# Mutating a minibinder against a Paenibacillus alvei deaminase

The starting design is a 78-residue minibinder that lays a helix and a strand against its target, the CMP/dCMP deaminase zinc-binding protein of Paenibacillus alvei.

Target sequence: MAFLAAKLTIFHLQKTNRVFTECDTTAHAEDDAIRNASELMLDMENKKYKKRELTLYTTCEPCPMCSGAILLSFSIKRVVWAANDISMGAMRKLKQEPLFIDRSTDISIEAAPIKELEDRQRKMMAEFFSNRGRIRTEWHDG

Starting design: MSPNEMRINVELNPKTKKIHVRIETADEVIERETKAEYDLEGLPALLFVLEQIFRLLKERGIDPKDYDLSGFSFIEID

In silico complex, binder last:
């Protein structure tokens, strides 16, 4: 009988979007989560990656920078998000990029797989994080 | 801790179905432990955790828009 223990990954979620308050264009929530979880991915004594297959759950489709961090993680094998992000979401496009096929083949994605949960996510974000009710205008194509 | 900073720690124990939320600001620390009524994983768990965070903030009169908190992610280990 193998010892199987379900482990809870503990997030320390600090400021999740600190771009304008800390003048740091890389201060995104997914990057913070990956950074905080690095001890789960790295064997620093032997200077190699641990044998782990991690799933990343996030509220929004990862932006280009966060999608790159996911591809370079080697340990994140599955990414699932609640809501697509038309303005900044890049994970689906990077997954399809031929130059990244070696990395992207090992990673599965589930893009907003449950409509009810996408709707809940959008409602929560609009209620609690929309500062001006103009998010669509500021992120619209033009 | 800066006045605009909010630090959130969440522990989810799949065996006991317990979720422990700890929220710290410059002025206070608030905590809540909740037990889920169902096996939870994936997006339902993520959104349930987010809802518990927002409910706790609302009960304490803390407006998340006053803080730099726009997204929430976690990594699940098999």
């Amino acid at each position: 009988m193998a010892f199987l223990a379900a482990k809870l990954t503990i997030f320390h979620l600090q400021k999740t979007n600190r771009v304008f308050t800390e003048c740091d264009t890389t201060a995104h929530a997914e990057d913070d989560a990956i950074r905080n979880a690095s001890e789960l991915m790295l064997d620093m004594e032997n200077k190699k990656y641990k044998k782990r297959e991690l799933t990343l759950y996030t509220t929004c489709e990862p932006c280009p920078m966060c999608s790159g961090a996911i591809l370079l993680s080697f340990s994140i094998k599955r990414v699932v998000w609640a809501a697509n992000d038309i303005s900044m979401g890049a994970m689906r496009k990077l997954k399809q990029e031929p130059l990244f096929i070696d990395r992207s083949t090992d990673i599965s994605i589930e893009a907003a797989p449950i409509k009810e949960l996408e709707d809940r996510q959008r409602k929560m974000m609009a209620e609690f994080f929309s500062n001006r009710g103009r998010i669509r205008t500021e992120w619209h194509d033009g | 801790m800066s006045p605009n900073e909010m630090r959130i720690n969440v522990e989810l124990n799949p065996k006991t179905k317990k979720i422990h939320v700890r929220i710290e600001t410059a002025d206070e620390v608030i905590e809540r432990e909740t037990k889920a009524e169902y096996d939870l994983e994936g997006l339902p768990a993520l959104l349930f955790v987010l809802e518990q965070i927002f409910r706790l903030l609302k009960e304490r009169g803390i407006d998340p828009k006053d803080y730099d908190l726009s997204g929430f992610s976690f990594i699940e280990i098999d």

All structures and changes in binding described here are computed predictions, not experimental observations.

The binder's last strand pairs with a target strand, with Phe72 (in the loop just before it), Phe74 and Glu76 forming backbone hydrogen bonds to target Thr59, Tyr57 and Thr55. Alongside, the binder's helix presents Leu43, Leu46, Leu47, Leu50 and Phe54 to a largely nonpolar surface running from target Tyr57 and Trp81 to Met124 and Phe128. Binder Glu51 forms a salt bridge with target Arg120, and the loop after the helix reaches target Phe128 and Phe129. This design is the first template, meaning the best design so far, from which each mutant is made and against which it is judged.

## Leucine 50 to isoleucine

Changing leucine 50 to isoleucine is predicted to be damaging. Either side chain at this helix position rests against target Met124, but nearby binder Phe54 loses its contact with that methionine. Isoleucine branches close to the backbone and may fit the helix less comfortably, a cost that new contacts at binder Phe72 and Ser73 apparently do not repay.

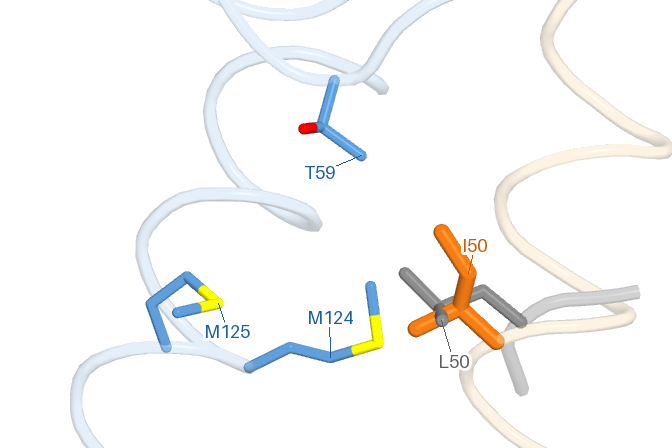
Leucine 50 to isoleucine, with the old side chain in gray, the new one in orange, and target Thr59, Met124 and Met125 in blue. Each close-up shows one of several predicted models, with close polar atoms joined by dashes; the description keeps to bonds found in a majority of the models.

## Proline 44 to histidine and leucine 50 to lysine

Together, proline 44 to histidine and leucine 50 to lysine are predicted to be advantageous, and this mutant becomes the template. His44, early in the binder's helix, meets target Leu117 as proline did. Binder Lys50 keeps the contact with target Met124 and adds a hydrogen bond to target Gln121. Lysine plausibly suits this spot because its carbon chain can pack while its tip finds a polar partner. The binder also shifts, however, and neither mutation can be credited alone.

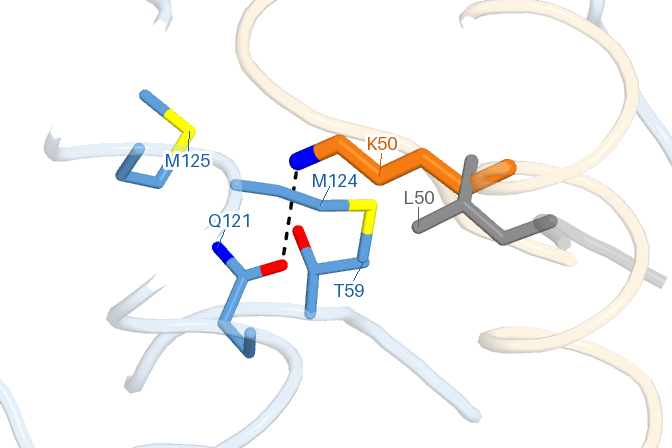
Leucine 50 to lysine, beside target Thr59, Gln121, Met124 and Met125.

## Glutamate 51 to tyrosine

Glutamate 51 to tyrosine is predicted to be tolerated, with no clear gain, so the template keeps glutamate. The binder's helix gives up its salt bridge to target Arg120, while the new ring lies against target Met124 and Phe128. Added nonpolar contact may roughly compensate for the lost charge pair.

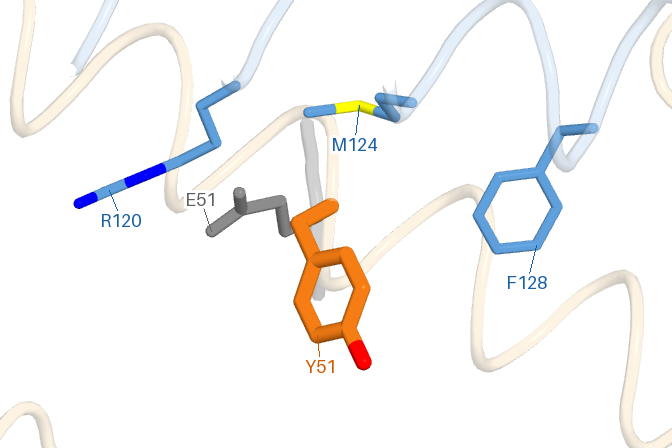
Glutamate 51 to tyrosine, with target Arg120, Met124 and Phe128.

## Isoleucine 8 to valine

The prediction for isoleucine 8 to valine is neutral, and the template is unchanged. In the template, Ile8 on the binder's first strand has no lasting partner, whereas valine touches target Leu13. This small hydrophobic contact seems to count for little.

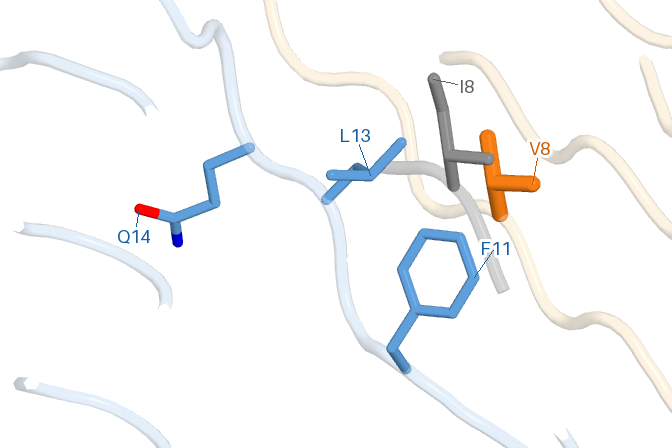
Isoleucine 8 to valine, near target Phe11, Leu13 and Gln14.

## Leucine 43 to tryptophan and phenylalanine 74 to tyrosine

Combining leucine 43 to tryptophan with phenylalanine 74 to tyrosine is predicted to be severely damaging. In the template, binder Leu43 nestles among target Tyr57, Val80, Trp81, Ala82, Pro113 and Leu117, and binder Phe74 pairs with target Tyr57. The mutant cannot be placed reliably on the target, so its contacts are unknown. Tryptophan may overfill the leucine's site, but the added tyrosine hydroxyl could also be responsible.

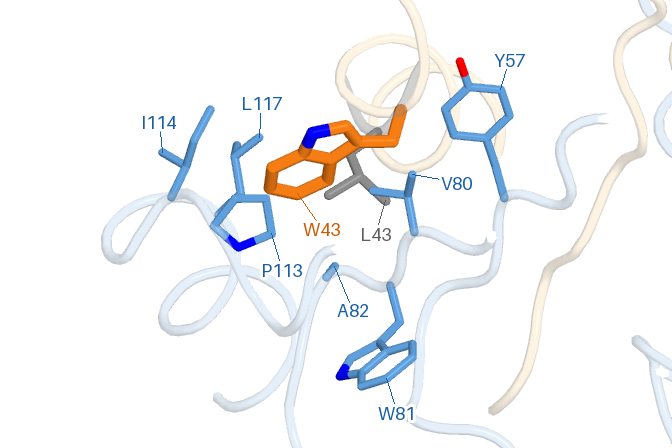
Leucine 43 to tryptophan, with target Tyr57, Val80, Trp81, Ala82, Pro113 and Leu117.

## Glutamate 5 to leucine and phenylalanine 48 to tyrosine

The mutant carrying glutamate 5 to leucine and phenylalanine 48 to tyrosine comes out as damaging in the prediction. Glu5, in a loop near the binder's N terminus, forms a salt bridge with target Lys15, and leucine offers no stable contact in its place. At helix position 48, either ring only grazes target Arg120. The lost charge pair is the more visible explanation, though the two mutations are not separated.

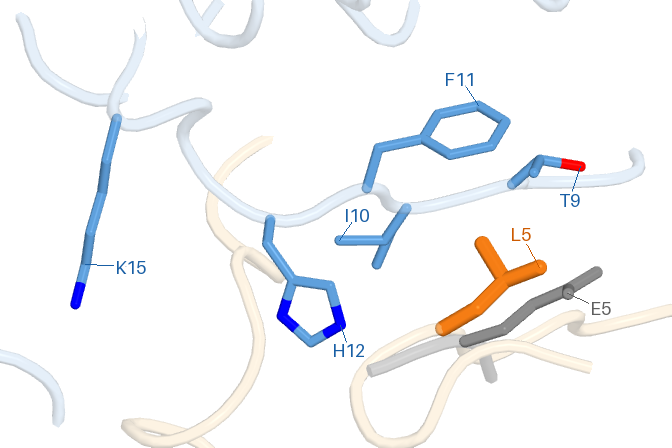
Glutamate 5 to leucine, near target Phe11, His12 and Lys15.

## Leucine 46 to alanine and lysine 65 to glutamate

A damaging effect is predicted for leucine 46 to alanine with lysine 65 to glutamate. Leu46 on the binder's helix covers target Tyr57, Thr58 and Thr59, while alanine scarcely reaches the last of these. The binder moves, and its loop residue 65 trades target Phe128 for Phe129. Lost packing over the target strand is a likely cost, although the charge reversal may contribute.

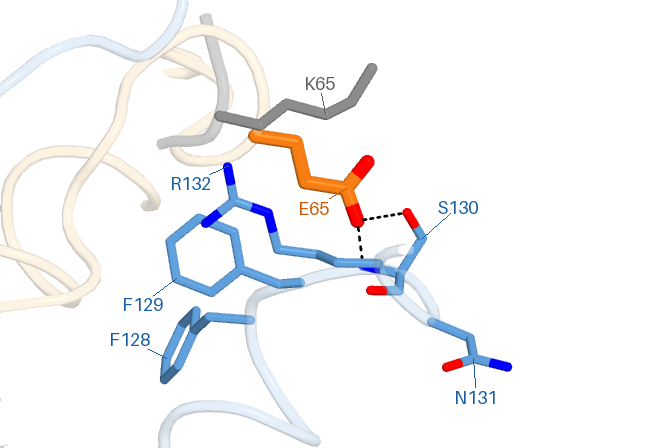
Lysine 65 to glutamate, with target Phe128, Phe129 and Arg132.

## Leucine 47 to tryptophan

Leucine 47 to tryptophan is predicted to be damaging. The large ring meets the same target residues as leucine: Leu117, Arg120 and Gln121. Its neighbors on the helix are disturbed, however, as binder Leu43 and His44 exchange target Leu117 for Ile114 and binder Glu51 leaves target Met124. The extra bulk appears to unsettle the helix's fit.

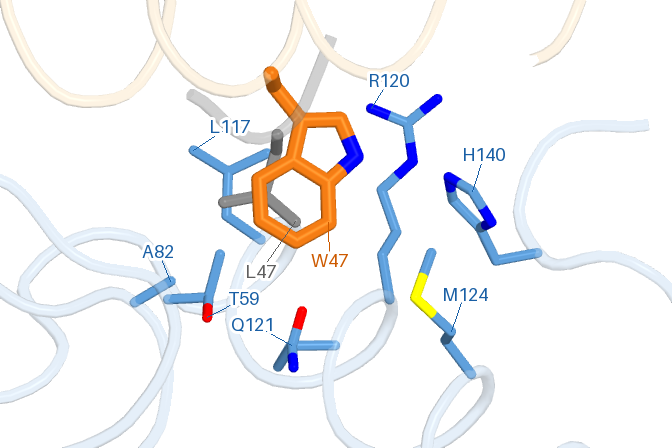
Leucine 47 to tryptophan, among target Ala82, Leu117, Arg120, Gln121 and Met124.

## Methionine 6 to glutamine

Mutating methionine 6 to glutamine is computed to be damaging. On the binder's first strand, methionine has no persistent contact and glutamine only brushes target Lys15, so local contacts explain little. The cost may be indirect: the binder shifts, its Phe72 loses a backbone hydrogen bond to target Thr59, and its Lys65 approaches the similarly charged target Arg132.

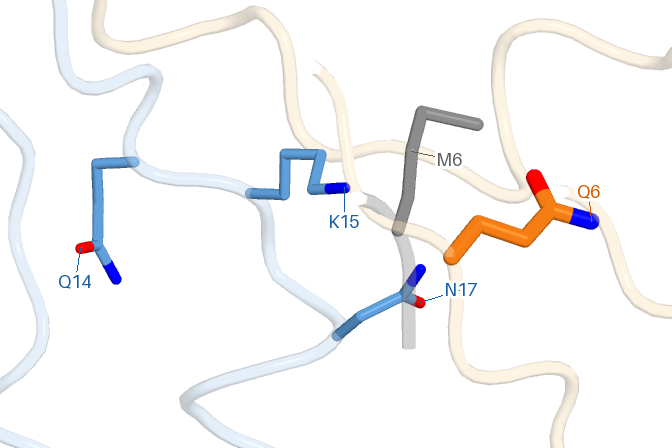
Methionine 6 to glutamine, near target Gln14, Lys15 and Asn17.

## Phenylalanine 72 to histidine

For phenylalanine 72 to histidine, the predicted effect is damaging. This loop residue retains its backbone hydrogen bonds to target Thr58 and Thr59, and histidine adds a hydrogen bond to target Gln14 and contact with target Thr16. Meanwhile the binder shifts, separating its Leu47 from target Arg120 and its Phe54 from target Phe128. The new polar contacts may come at the expense of helix packing.

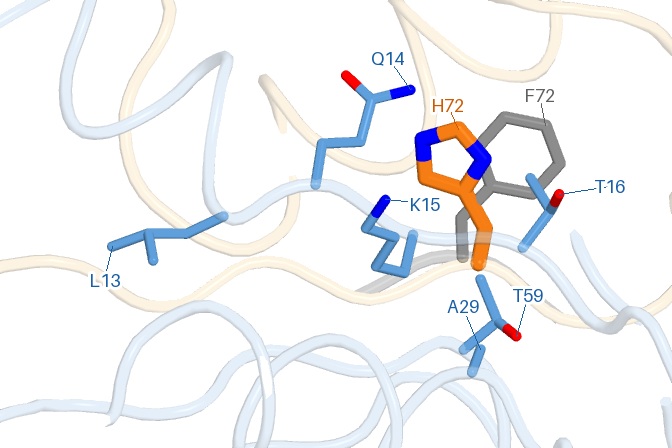
Phenylalanine 72 to histidine, with target Leu13, Gln14, Thr16 and Thr59.

## Leucine 47 to isoleucine and aspartate 68 to asparagine

Leucine 47 to isoleucine with aspartate 68 to asparagine is predicted to be advantageous, and both join His44 and Lys50 in the template. Binder Ile47 keeps target Leu117 and Arg120 but exchanges target Gln121 for the nonpolar Ala82 and Met124. Binder loop residue 68 makes no lasting contact in either form. A change of shape at constant size may suit position 47 better than tryptophan's bulk, though removing the loop's negative charge could also matter.

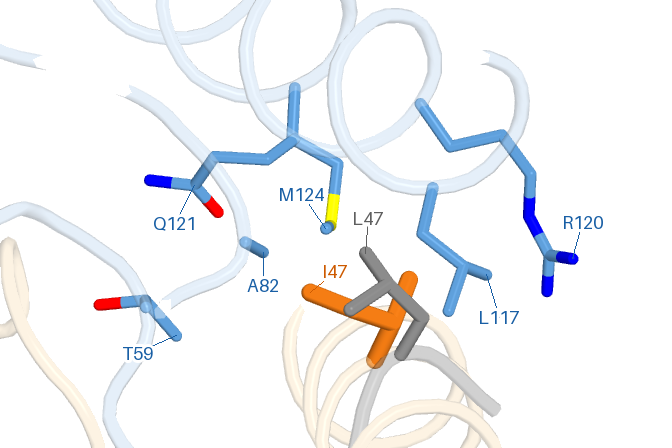
Leucine 47 to isoleucine, among target Ala82, Leu117, Arg120, Gln121 and Met124.

## Proline 14 to tyrosine

Proline 14 to tyrosine is tolerated in the prediction, and is not carried forward. Proline in this binder loop only skims target Phe3, while tyrosine settles against target Thr9 as the binder shifts. The new contact brings no evident benefit, suggesting that this position is peripheral.

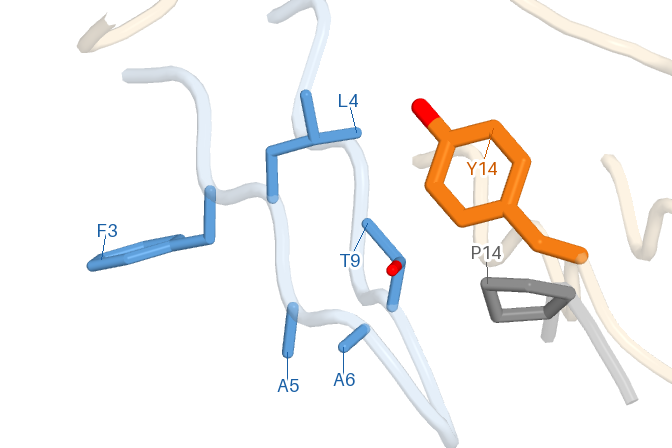
Proline 14 to tyrosine, near target Phe3, Ala6 and Thr9.

## Glutamate 41 to tryptophan and glutamate 51 to arginine

Pairing glutamate 41 to tryptophan with glutamate 51 to arginine is predicted to be strongly damaging. Binder loop residue 41 has no consistent partner before or after. At position 51, the salt bridge to target Arg120 gives way to two neighboring positive charges, and contact with target Met124 disappears. The binder shifts, and its Asp78 loses backbone pairing with target Glu53. Since tyrosine is tolerated at 51, repulsion is a likelier cause than the missing salt bridge alone, although binder Trp41 may share the blame.

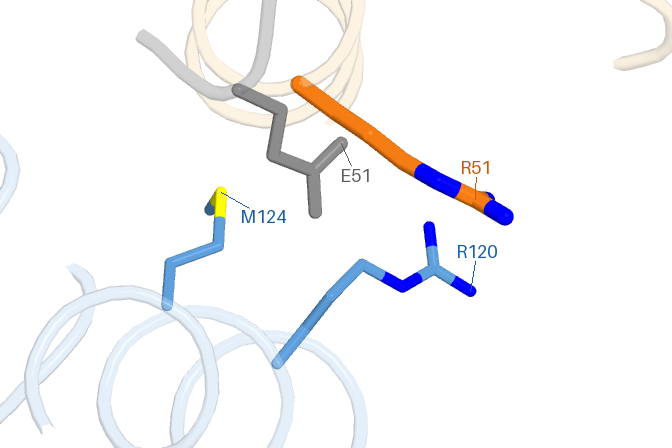
Glutamate 51 to arginine, beside target Arg120 and Met124.

## Histidine 44 to proline and valine 49 to alanine

Histidine 44 to proline and valine 49 to alanine leave predicted binding essentially unchanged, and the template stands. The restored proline meets target Leu117 just as histidine does. Binder helix residue 49 swaps a glancing contact with target Leu8 for one with target Phe11, and binder Ile47 loses target Met124 as the binder shifts. This hints that Lys50 matters more than His44 in the earlier gain, without isolating it.

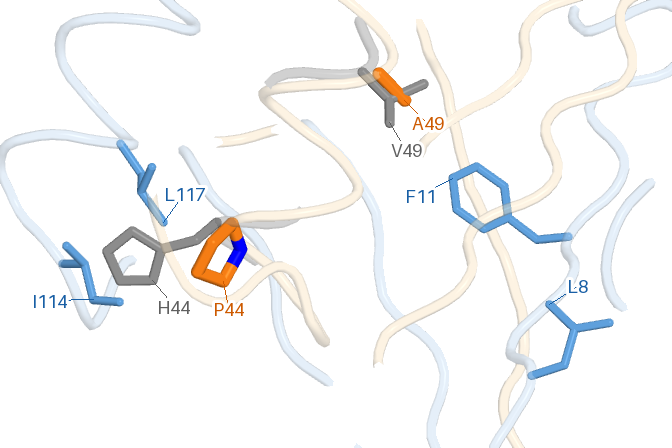
Histidine 44 to proline and valine 49 to alanine, with target Leu8, Phe11, Ile114 and Leu117.

## Leucine 43 to threonine

Changing leucine 43 to threonine is predicted to be damaging. The shorter, more polar side chain still reaches target Val80, Trp81 and Ala82 but loses target Tyr57 and Pro113. The binder also moves, drawing its Asp78 away from target Glu53 and Leu54. Threonine probably underfills a hydrophobic site that helps seat the helix.

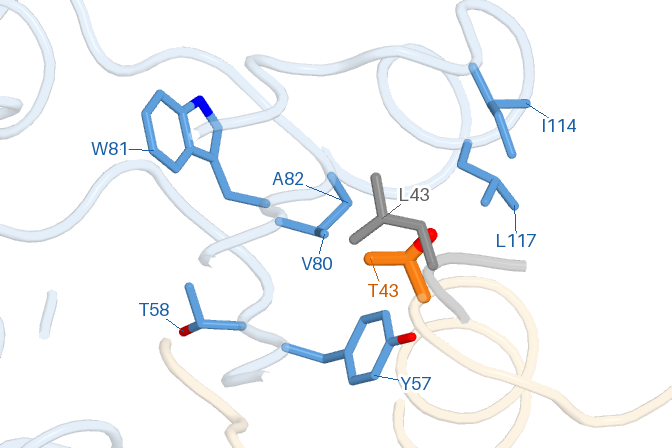
Leucine 43 to threonine, among target Tyr57, Val80, Trp81 and Ala82.

## Lysine 65 to tyrosine

An advantageous effect is predicted for lysine 65 to tyrosine, which enters the template. Lysine in this binder loop touches target Phe128 but lies close to the positive charge of target Arg132. Tyrosine lies against target Phe128, Phe129 and Arg132 together. The gain belongs to this single mutation, and probably reflects both relief of repulsion and broader aromatic packing.

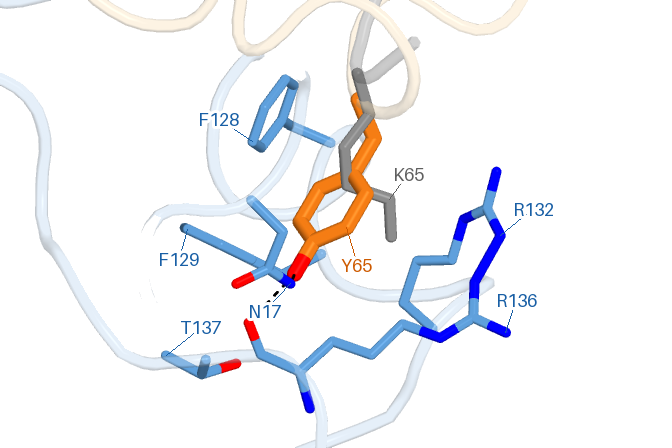
Lysine 65 to tyrosine, with target Phe128, Phe129 and Arg132.

## Lysine 50 to tryptophan and phenylalanine 74 to isoleucine

Lysine 50 to tryptophan with phenylalanine 74 to isoleucine is predicted to be damaging. Binder Trp50 retains the hydrogen bond to target Gln121 and spreads over target Thr59, Met124 and Met125, but forfeits the salt bridge that the template's lysine makes with target Asp141. On the binder's strand, Ile74 preserves backbone pairing but loses the ring's packing against target Phe3 and Tyr57. The binder shifts too, parting its Tyr65 from target Phe128. Either mutation could account for the decline.

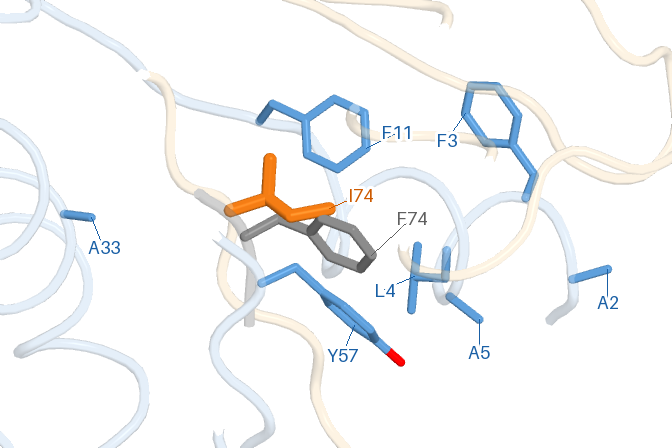
Phenylalanine 74 to isoleucine, near target Phe3, Phe11 and Tyr57.

## The resulting design and what this target favors

The best design carries proline 44 to histidine, leucine 47 to isoleucine, leucine 50 to lysine, lysine 65 to tyrosine and aspartate 68 to asparagine. It is predicted to bind far better than the starting design, and its interface is modelled with confidence.

Final design: MSPNEMRINVELNPKTKKIHVRIETADEVIERETKAEYDLEGLHALIFVKEQIFRLLKERGIDPYDYNLSGFSFIEID

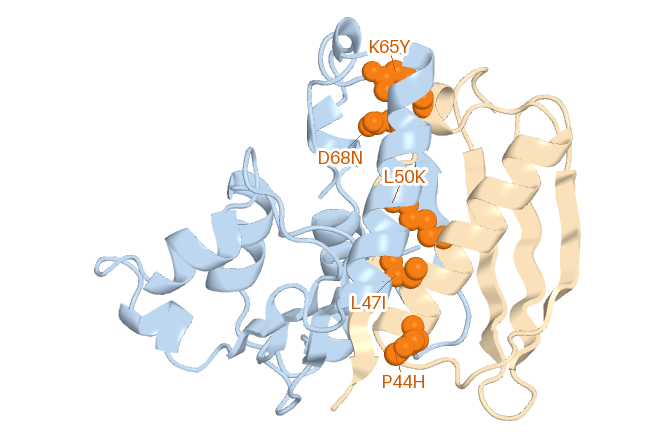
The whole final complex, with the target in pale blue, the binder in pale orange, and side chains that differ from the start as orange spheres.

The predictions favor a binder that pairs a strand with target residues 53 to 59 and seats a closely fitted helix beside it. Along that strand and the loop leading into it, they favor keeping binder Phe72 and Phe74, although the latter is only changed in double mutants. Binder Ile75 and Ile77, never varied, add hydrophobic packing around target Leu54.

On the binder's helix, the predictions favor medium-sized aliphatic side chains: leucine at 43 and 46 and isoleucine at 47, with Phe54 continuing the nonpolar face toward target Phe128. Position 50 appears suited to lysine, which lies along target Met124 and reaches target Gln121 and Asp141. Position 51 accepts glutamate or tyrosine. In the following loop, tyrosine at 65, against target Phe128, Phe129 and Arg132, is the one gain traced to a single mutation.

The predictions argue against threonine at binder position 43, tryptophan at 47 and isoleucine at 50, and against glutamine in place of binder Met6. With less certainty, they also disfavor extra bulk at 43, a truncated side chain at 46, loss of the Glu5 salt bridge, and positive charge facing target Arg120 or Arg132. Added contacts are not expected to help when they disturb the fit of the helix.